# Side-chain swaps in a minibinder against a Kribbella sigma factor

The target was an RNA polymerase sigma-70 factor (ECF subfamily) from Kribbella, or possibly one domain of it.

Target sequence: MRHDRLVRRFAAACESGDARVLESLLAADVVLVSDSGGWALAPLRPVHGSADAARIVAHLLRPGAELTVESVNGRSGLVVRRGGRAEAVLGMSVAGRRVSELWIVLNPDKLTRWHQLSPPRG

Starting binder sequence: MREEIEAAFERLERLYARATGEEEKEFFRNAERLYEAFLRGVFEEESGKSAETFLSDLEFAIEMLER

Folding the sequences together gives this model.
């Protein structure tokens, strides 16, 4: 599956901290949009271009972050947690072999459902 | 880590002192609100994020302005 495979490669690039690898997985005209709800320092306007988008994503995924590939709106996406608490959710659109759009949820009011830290089994 | 957050916020404040756009001013008001929550000891509870994350975000915002 191309979408899931690209998302997993993106996740691996994030964990490596290598912004060049991250940038290579983004379309040159990628658009990044964030929703902070005023509770995170995040861009207020869409960010254009793979270099700037890669820097923002790399920043979100600095060491100490717990990154998982999970279903976001029915497709693979990324959940970023710290100490079990979700701090960001990333959705992606793919065009060809690259990510063309990134949607980042940083708003704590919208992250509560992603604090599903333990399955019901315990 | 308090001293580092205070120094980073003060530097960001100086950089935004020249801000004239509504989006720049709104961005800084968000930073002020978060900083006030930090000073009151309620940042982690209100934002859902660690103080280390706040410091990192302040430093990143400074770096993006100084490029």
């Amino acid at each position: 599956m191309r979408h899931d495979r690209l998302v997993r490669r993106f996740a691996a690039a994030c964990e490596s901290g290598d912004a060049r690898v991250l940038e290579s997985l983004l379309a040159a005209d990628v658009v990044l949009v964030s929703d902070s709800g005023g509770w995170a320092l995040a861009p207020l306007r869409p960010v254009h271009g793979s270099a700037d988008a890669a820097r923002i994503v790399a920043h979100l995924l600095r060491p100490g972050a717990e990154l998982t590939v999970e279903s976001v709106n029915g497709r693979s996406g990324l959940v970023v947690r710290r100490g079990g608490r979700a701090e960001a959710v990333l959705g992606m659109s793919v065009a060809g072999r690259r990510v063309s759009e990134l949607w980042i949820v940083l708003n704590p009011d919208k992250l509560t459902r992603w604090h599903q830290l333990s399955p019901p089994r315990g | 880590m308090r001293e580092e957050i205070e120094a980073a916020f003060e530097r960001l404040e100086r950089l935004y002192a020249r801000a004239t756009g509504e989006e720049e001013k709104e961005f800084f008001r968000n930073a002020e609100r978060l900083y006030e929550a930090f000073l009151r000891g309620v940042f982690e509870e209100e934002s859902g994020k660690s103080a280390e994350t706040f410091l990192s975000d302040l430093e990143f915002a400074i770096e993006m302005l100084e490029r």

All structures and changes in binding described here came from computation, not measurement.

## R to H at position 33

Carrying R to H at position 33, the binder was predicted to attach about as firmly as the parent sequence (the best design at the time, here the starting one). Both side chains lay against target W39 from helix 2, suggesting that either could cover the indole ring. Binder F27 lost contact with target A42 at no evident cost. R33 was retained.

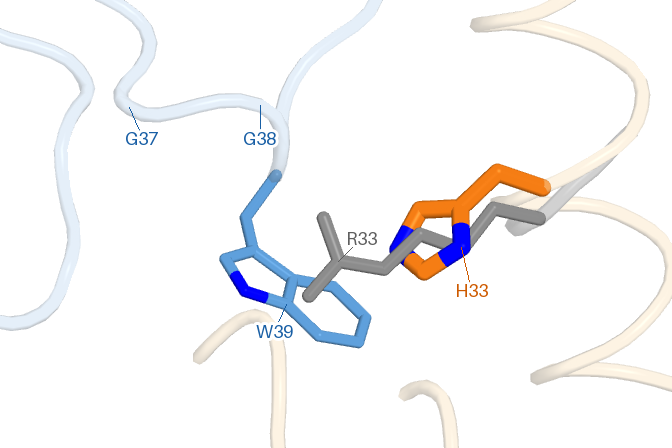
R to H at position 33 beside target G38 and W39, with the old side chain in gray, the new one in orange and target residues in blue. Throughout, dashed lines are the polar contacts of just the one model drawn; the discussion ignores those that don't recur across predictions.

## S to L at position 56

Computationally, the mutant with S to L at position 56 bound less well than the parent sequence. Leucine, like serine, rested against target R62 from helix 4, and binder N30 gained a hydrogen bond to the backbone of target A40. The contacts did not explain the loss, although a small polar residue may better suit a charged neighbor. S56 was retained.

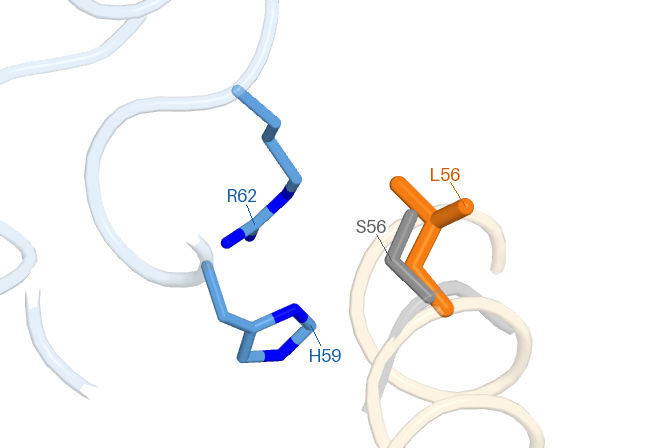
S to L at position 56, with target H59 and R62.

## F to Y at position 27

For F to Y at position 27, the predicted effect on binding was favorable. Tyrosine preserved the phenylalanine's contacts from helix 2 with target loop residues L41, A42 and L44. Elsewhere, binder A31 came into contact with target L41, and binder A37 with target W39. No hydrogen bond from the added hydroxyl to the target appeared, so the benefit may have come from a closer fit of the helix along this hydrophobic loop. This mutant became the parent sequence.

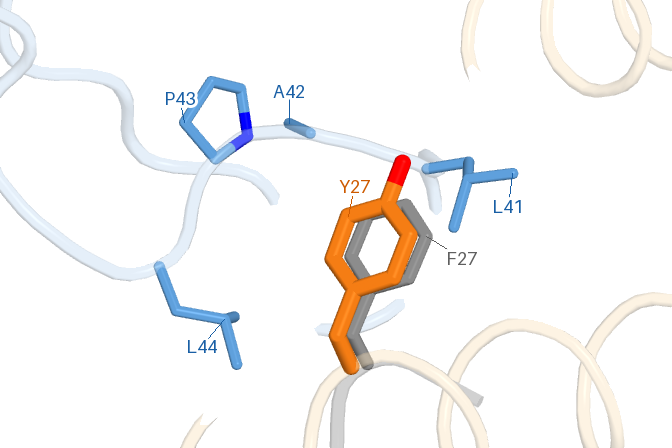
F to Y at position 27, with target L41, A42, P43 and L44.

## E to M at position 26

Swapping E to M at position 26 gave a large loss in predicted binding. The glutamate in helix 2 had leaned on target L44, whereas methionine only grazed it. The contacts of binder A31 with target L41 and binder A37 with target W39 also disappeared. Although methionine is the more hydrophobic residue, it apparently seated the helix less well. The swap was discarded.

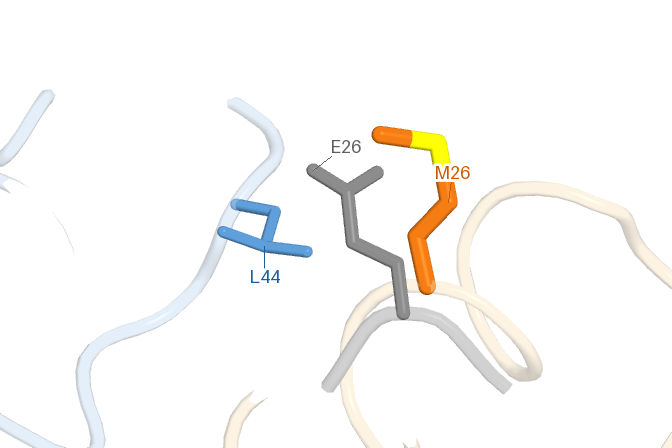
E to M at position 26, with target L44.

## D to P at position 57

After D to P at position 57, predicted affinity fell far below that of the parent sequence. The aspartate had formed a hydrogen bond to target H59. The mutant could not be placed reliably on the target, so its contacts were unknown. Proline cannot make that side-chain bond and also lacks the backbone NH needed within a helix, so either a lost interaction or a distorted helix 4 could have been responsible. D57 was retained.

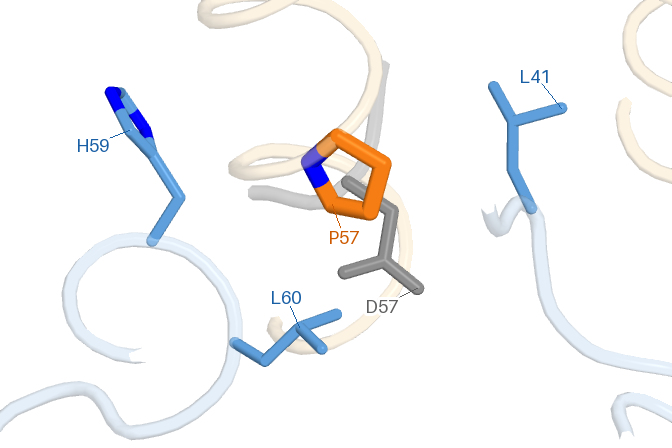
D to P at position 57, with target L41, H59 and L60.

## E to N at position 23

Carrying E to N at position 23, the binder was predicted to attach much less firmly. Asparagine still touched target R45 from helix 2 but, being neutral, could not preserve the glutamate's salt bridge. Distant interactions were lost too: binder K49 with the backbone of target L106, binder S56 with target R62, and binder R67 with target D52. The charge pair may therefore have helped position the whole binder. E23 was retained.

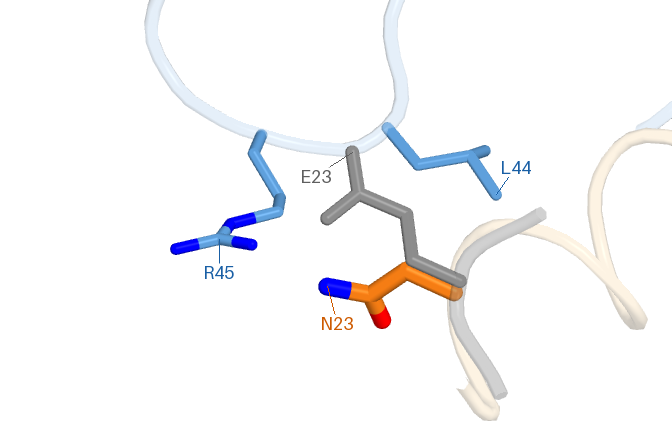
E to N at position 23, with target L44 and R45.

## K to L at position 49

In the calculations, the mutant with K to L at position 49 bound far less well than the parent sequence. From a binder loop, lysine had contacted target A40 and E87 and donated a hydrogen bond to the backbone of target L106. Leucine kept only the E87 contact, while binder A37 and S56 parted from target W39 and R62, respectively. The site appeared to need a long side chain with a positive, hydrogen-bonding tip. The swap was discarded.

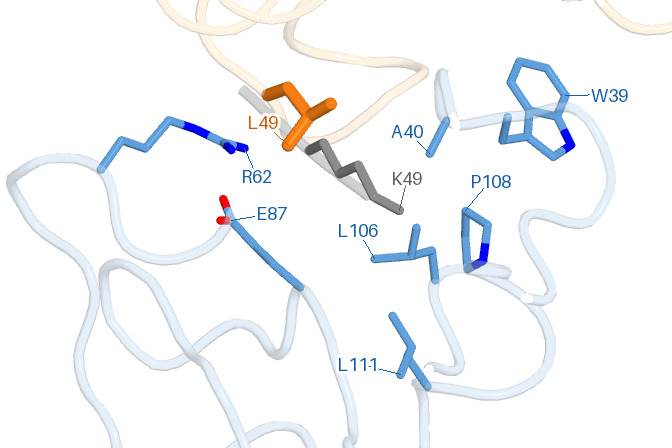
K to L at position 49, with surrounding target residues including A40, E87 and L106.

## R to E at position 67

For R to E at position 67, the predicted effect on binding was roughly neutral. The binder's C-terminal arginine had formed a salt bridge with target D52 while lying near the like charge of target R55. Glutamate paired with R55 instead. With opposite charges side by side on the target, the reversal seemed simply to exchange partners. R67 was retained.

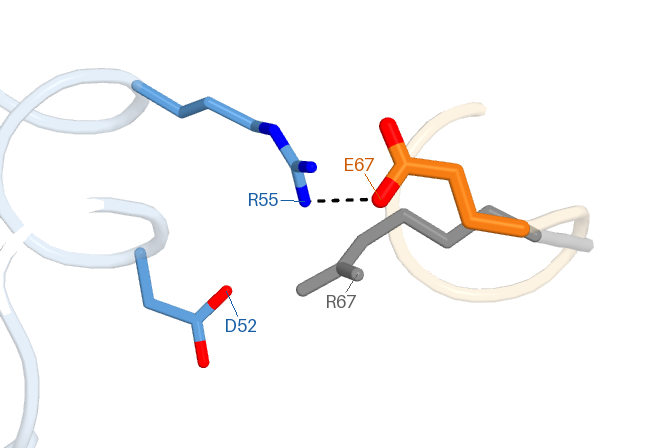
R to E at position 67, with target D52 and R55.

## F to T at position 60

The F to T swap at position 60 produced a large computed loss. The phenylalanine in helix 4 had rested against R55, I56 and H59 of a target helix, and no dependable binding arrangement emerged for the mutant. Threonine is small, polar and less suited to helices, and probably could not replace the ring's broad surface. F60 was retained.

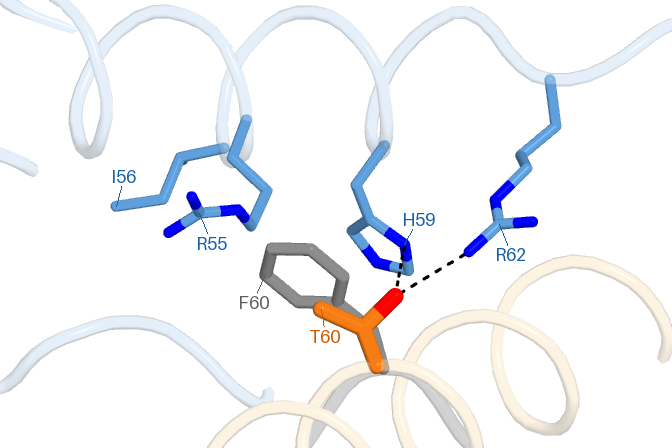
F to T at position 60, with target R55, I56, H59 and R62.

## E to K at position 46

After E to K at position 46, the binder showed a predicted gain in affinity over the parent sequence. Both side chains lay against target W39 from helix 3. A positive charge can interact favorably with an indole ring, which may have given lysine the advantage. Binder N30 also gained a hydrogen bond to the backbone of target A40, but that bond had accompanied a loss in the position 56 mutant and was unlikely to be the whole explanation. K46 was carried forward alongside Y27.

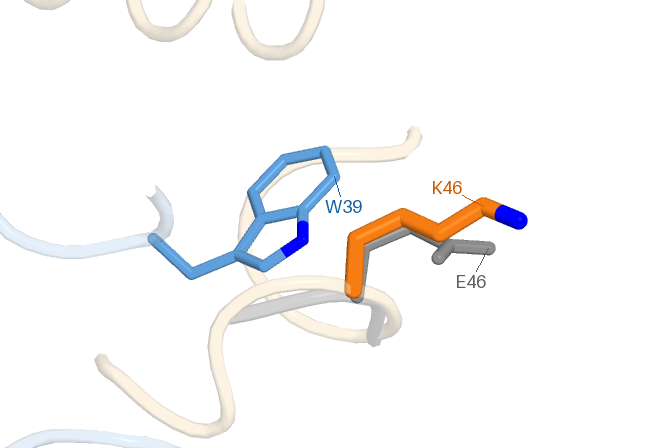
E to K at position 46, with target W39.

## M to Y at position 64

With M to Y at position 64, the binder was expected to hold the target less firmly. Methionine in helix 4 had contacted target R55, whereas tyrosine met target P43. Binder Y27 shifted from target L44 to P43, and binder A37 and S47 lost target W39. New interactions, of binder N30 with target L41 and binder K49 with the backbone of target E87, evidently did not compensate. The bulky ring may have displaced the binder. The swap was discarded.

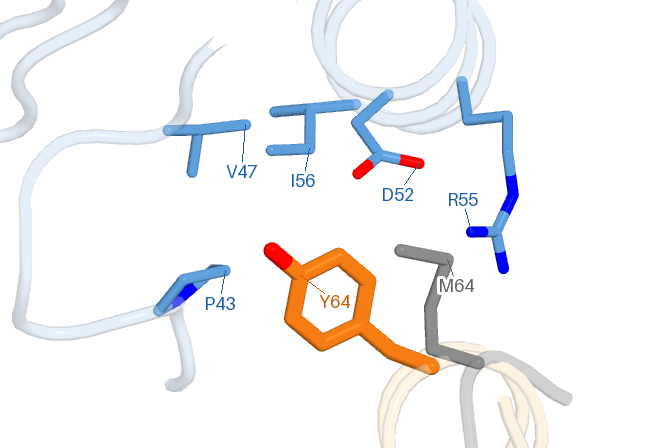
M to Y at position 64, with nearby target residues including P43 and R55.

## S to D at position 50

Computationally, the mutant with S to D at position 50 compared unfavorably with the parent sequence. This loop serine had only brushed target E87, and aspartate only brushed target R82, forming no salt bridge. Binder K49 lost its hydrogen bond to target L106, and binder A31 and S47 lost contact with target L41 and W39, respectively. A negative charge near target E87 may have unsettled the loop. S50 was retained.

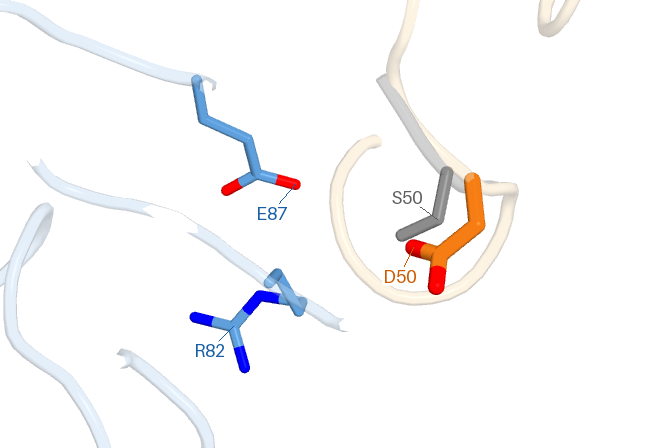
S to D at position 50, with target R82 and E87.

## F to L at position 60

For F to L at position 60, the predicted effect on binding was strongly unfavorable. Leucine still reached target R55, I56 and H59. Polar interactions formed between binder S50 and target E87 and between binder E52 and T53 and target R82, while binder T53 lost target R62 and binder A37 lost target W39. These changes did not readily account for so large a drop. Together with the threonine mutant, the result suggested a need for a large, flat aromatic ring. F60 again stayed.

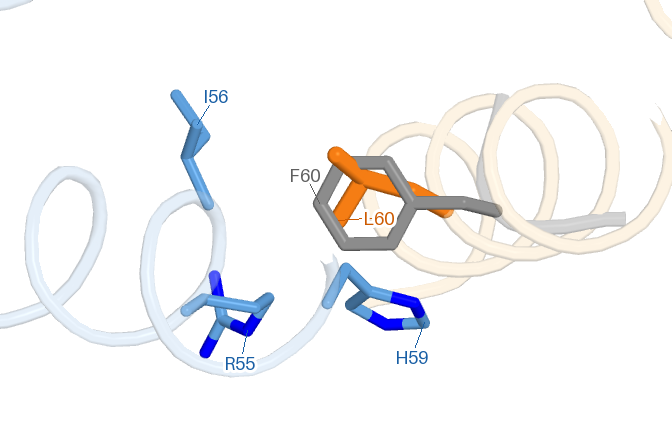
F to L at position 60, with target R55, I56 and H59.

## L to F at position 34

Swapping L to F at position 34 caused a large predicted loss. Both residues contacted target W39, A40 and L41 from helix 2. However, the hydrogen bonds from binder N30 to target A40 and from the backbone of binder G48 to target R85 disappeared, as did the contact of binder K49 with target E87. The larger ring probably crowded a site that leucine already filled. L34 was retained.

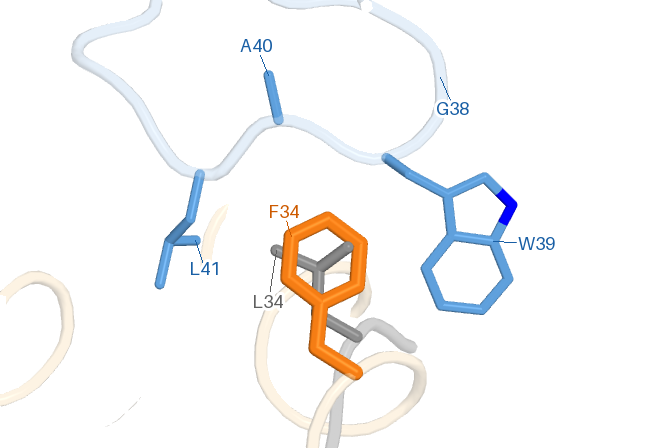
L to F at position 34, with target G38, W39, A40 and L41.

## M to E at position 64

After M to E at position 64, computed affinity rose above that of the parent sequence. Where methionine had merely touched target R55, glutamate formed a salt bridge with it. The backbone of binder S50 gained a hydrogen bond to target E87, while that of binder G48 lost one to target R85. Charge pairing was the likely benefit, consistent with the poorer result for tyrosine, which had left R55. E64 joined Y27 and K46 in the parent sequence.

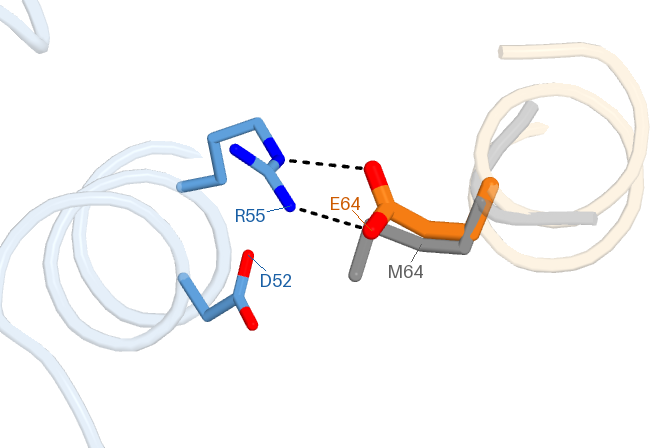
M to E at position 64, with target D52 and R55.

## K to R at position 49

Carrying K to R at position 49, the binder was predicted to attach about as firmly as the parent sequence. Arginine preserved the contacts with target A40, E87 and L106 and the hydrogen bond to the L106 backbone, and added one to the E87 backbone without evident benefit. Unlike leucine, both basic residues apparently supplied the necessary reach and hydrogen-bond donor. K49 was retained.

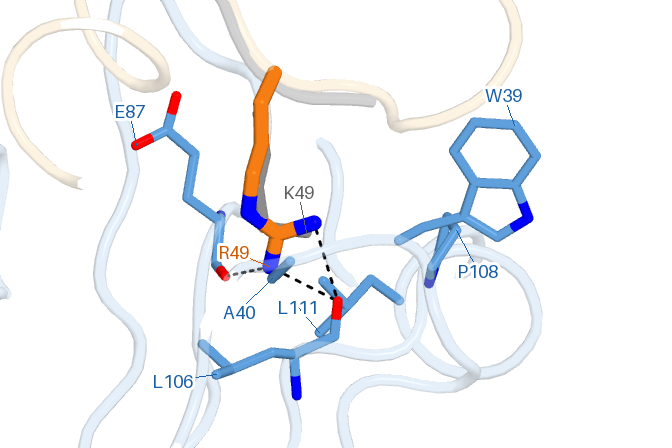
K to R at position 49, with surrounding target residues including A40, E87 and L106.

## Final design and target preferences

The best design combined F to Y at position 27, E to K at position 46 and M to E at position 64. It was predicted to bind far better than the starting binder, with a confidently modelled interface.

Final binder sequence: MREEIEAAFERLERLYARATGEEEKEYFRNAERLYEAFLRGVFEEKSGKSAETFLSDLEFAIEELER

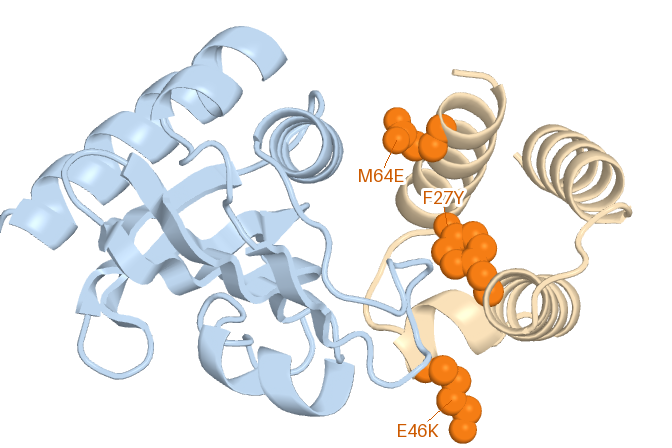
The final complex, with the target in pale blue, the binder in pale orange and side chains that differ from the start as orange spheres.

Along the target loop from W39 to R45, the predictions favored close packing by binder helices 2 and 3: tyrosine at 27 against L41 and L44, leucine at 34 against W39 to L41, and lysine at 46 beside W39. Glutamate was preferred at binder positions 26, against target L44, and 23, paired with target R45. The binder loop was best served by lysine or arginine at 49, reaching the backbone of target L106.

Against the target helix bearing R55 and H59, the predictions favored phenylalanine at binder position 60, aspartate at 57 for hydrogen bonding to H59, and glutamate at 64 opposite R55. Binder position 33 tolerated histidine, and position 67 accepted either charge. The predictions argued against added bulk at binder positions 34, 56 and 64, smaller nonaromatic residues at 60, proline at 57, aspartate at 50, and the uncharged replacements tried at 23, 26 and 49.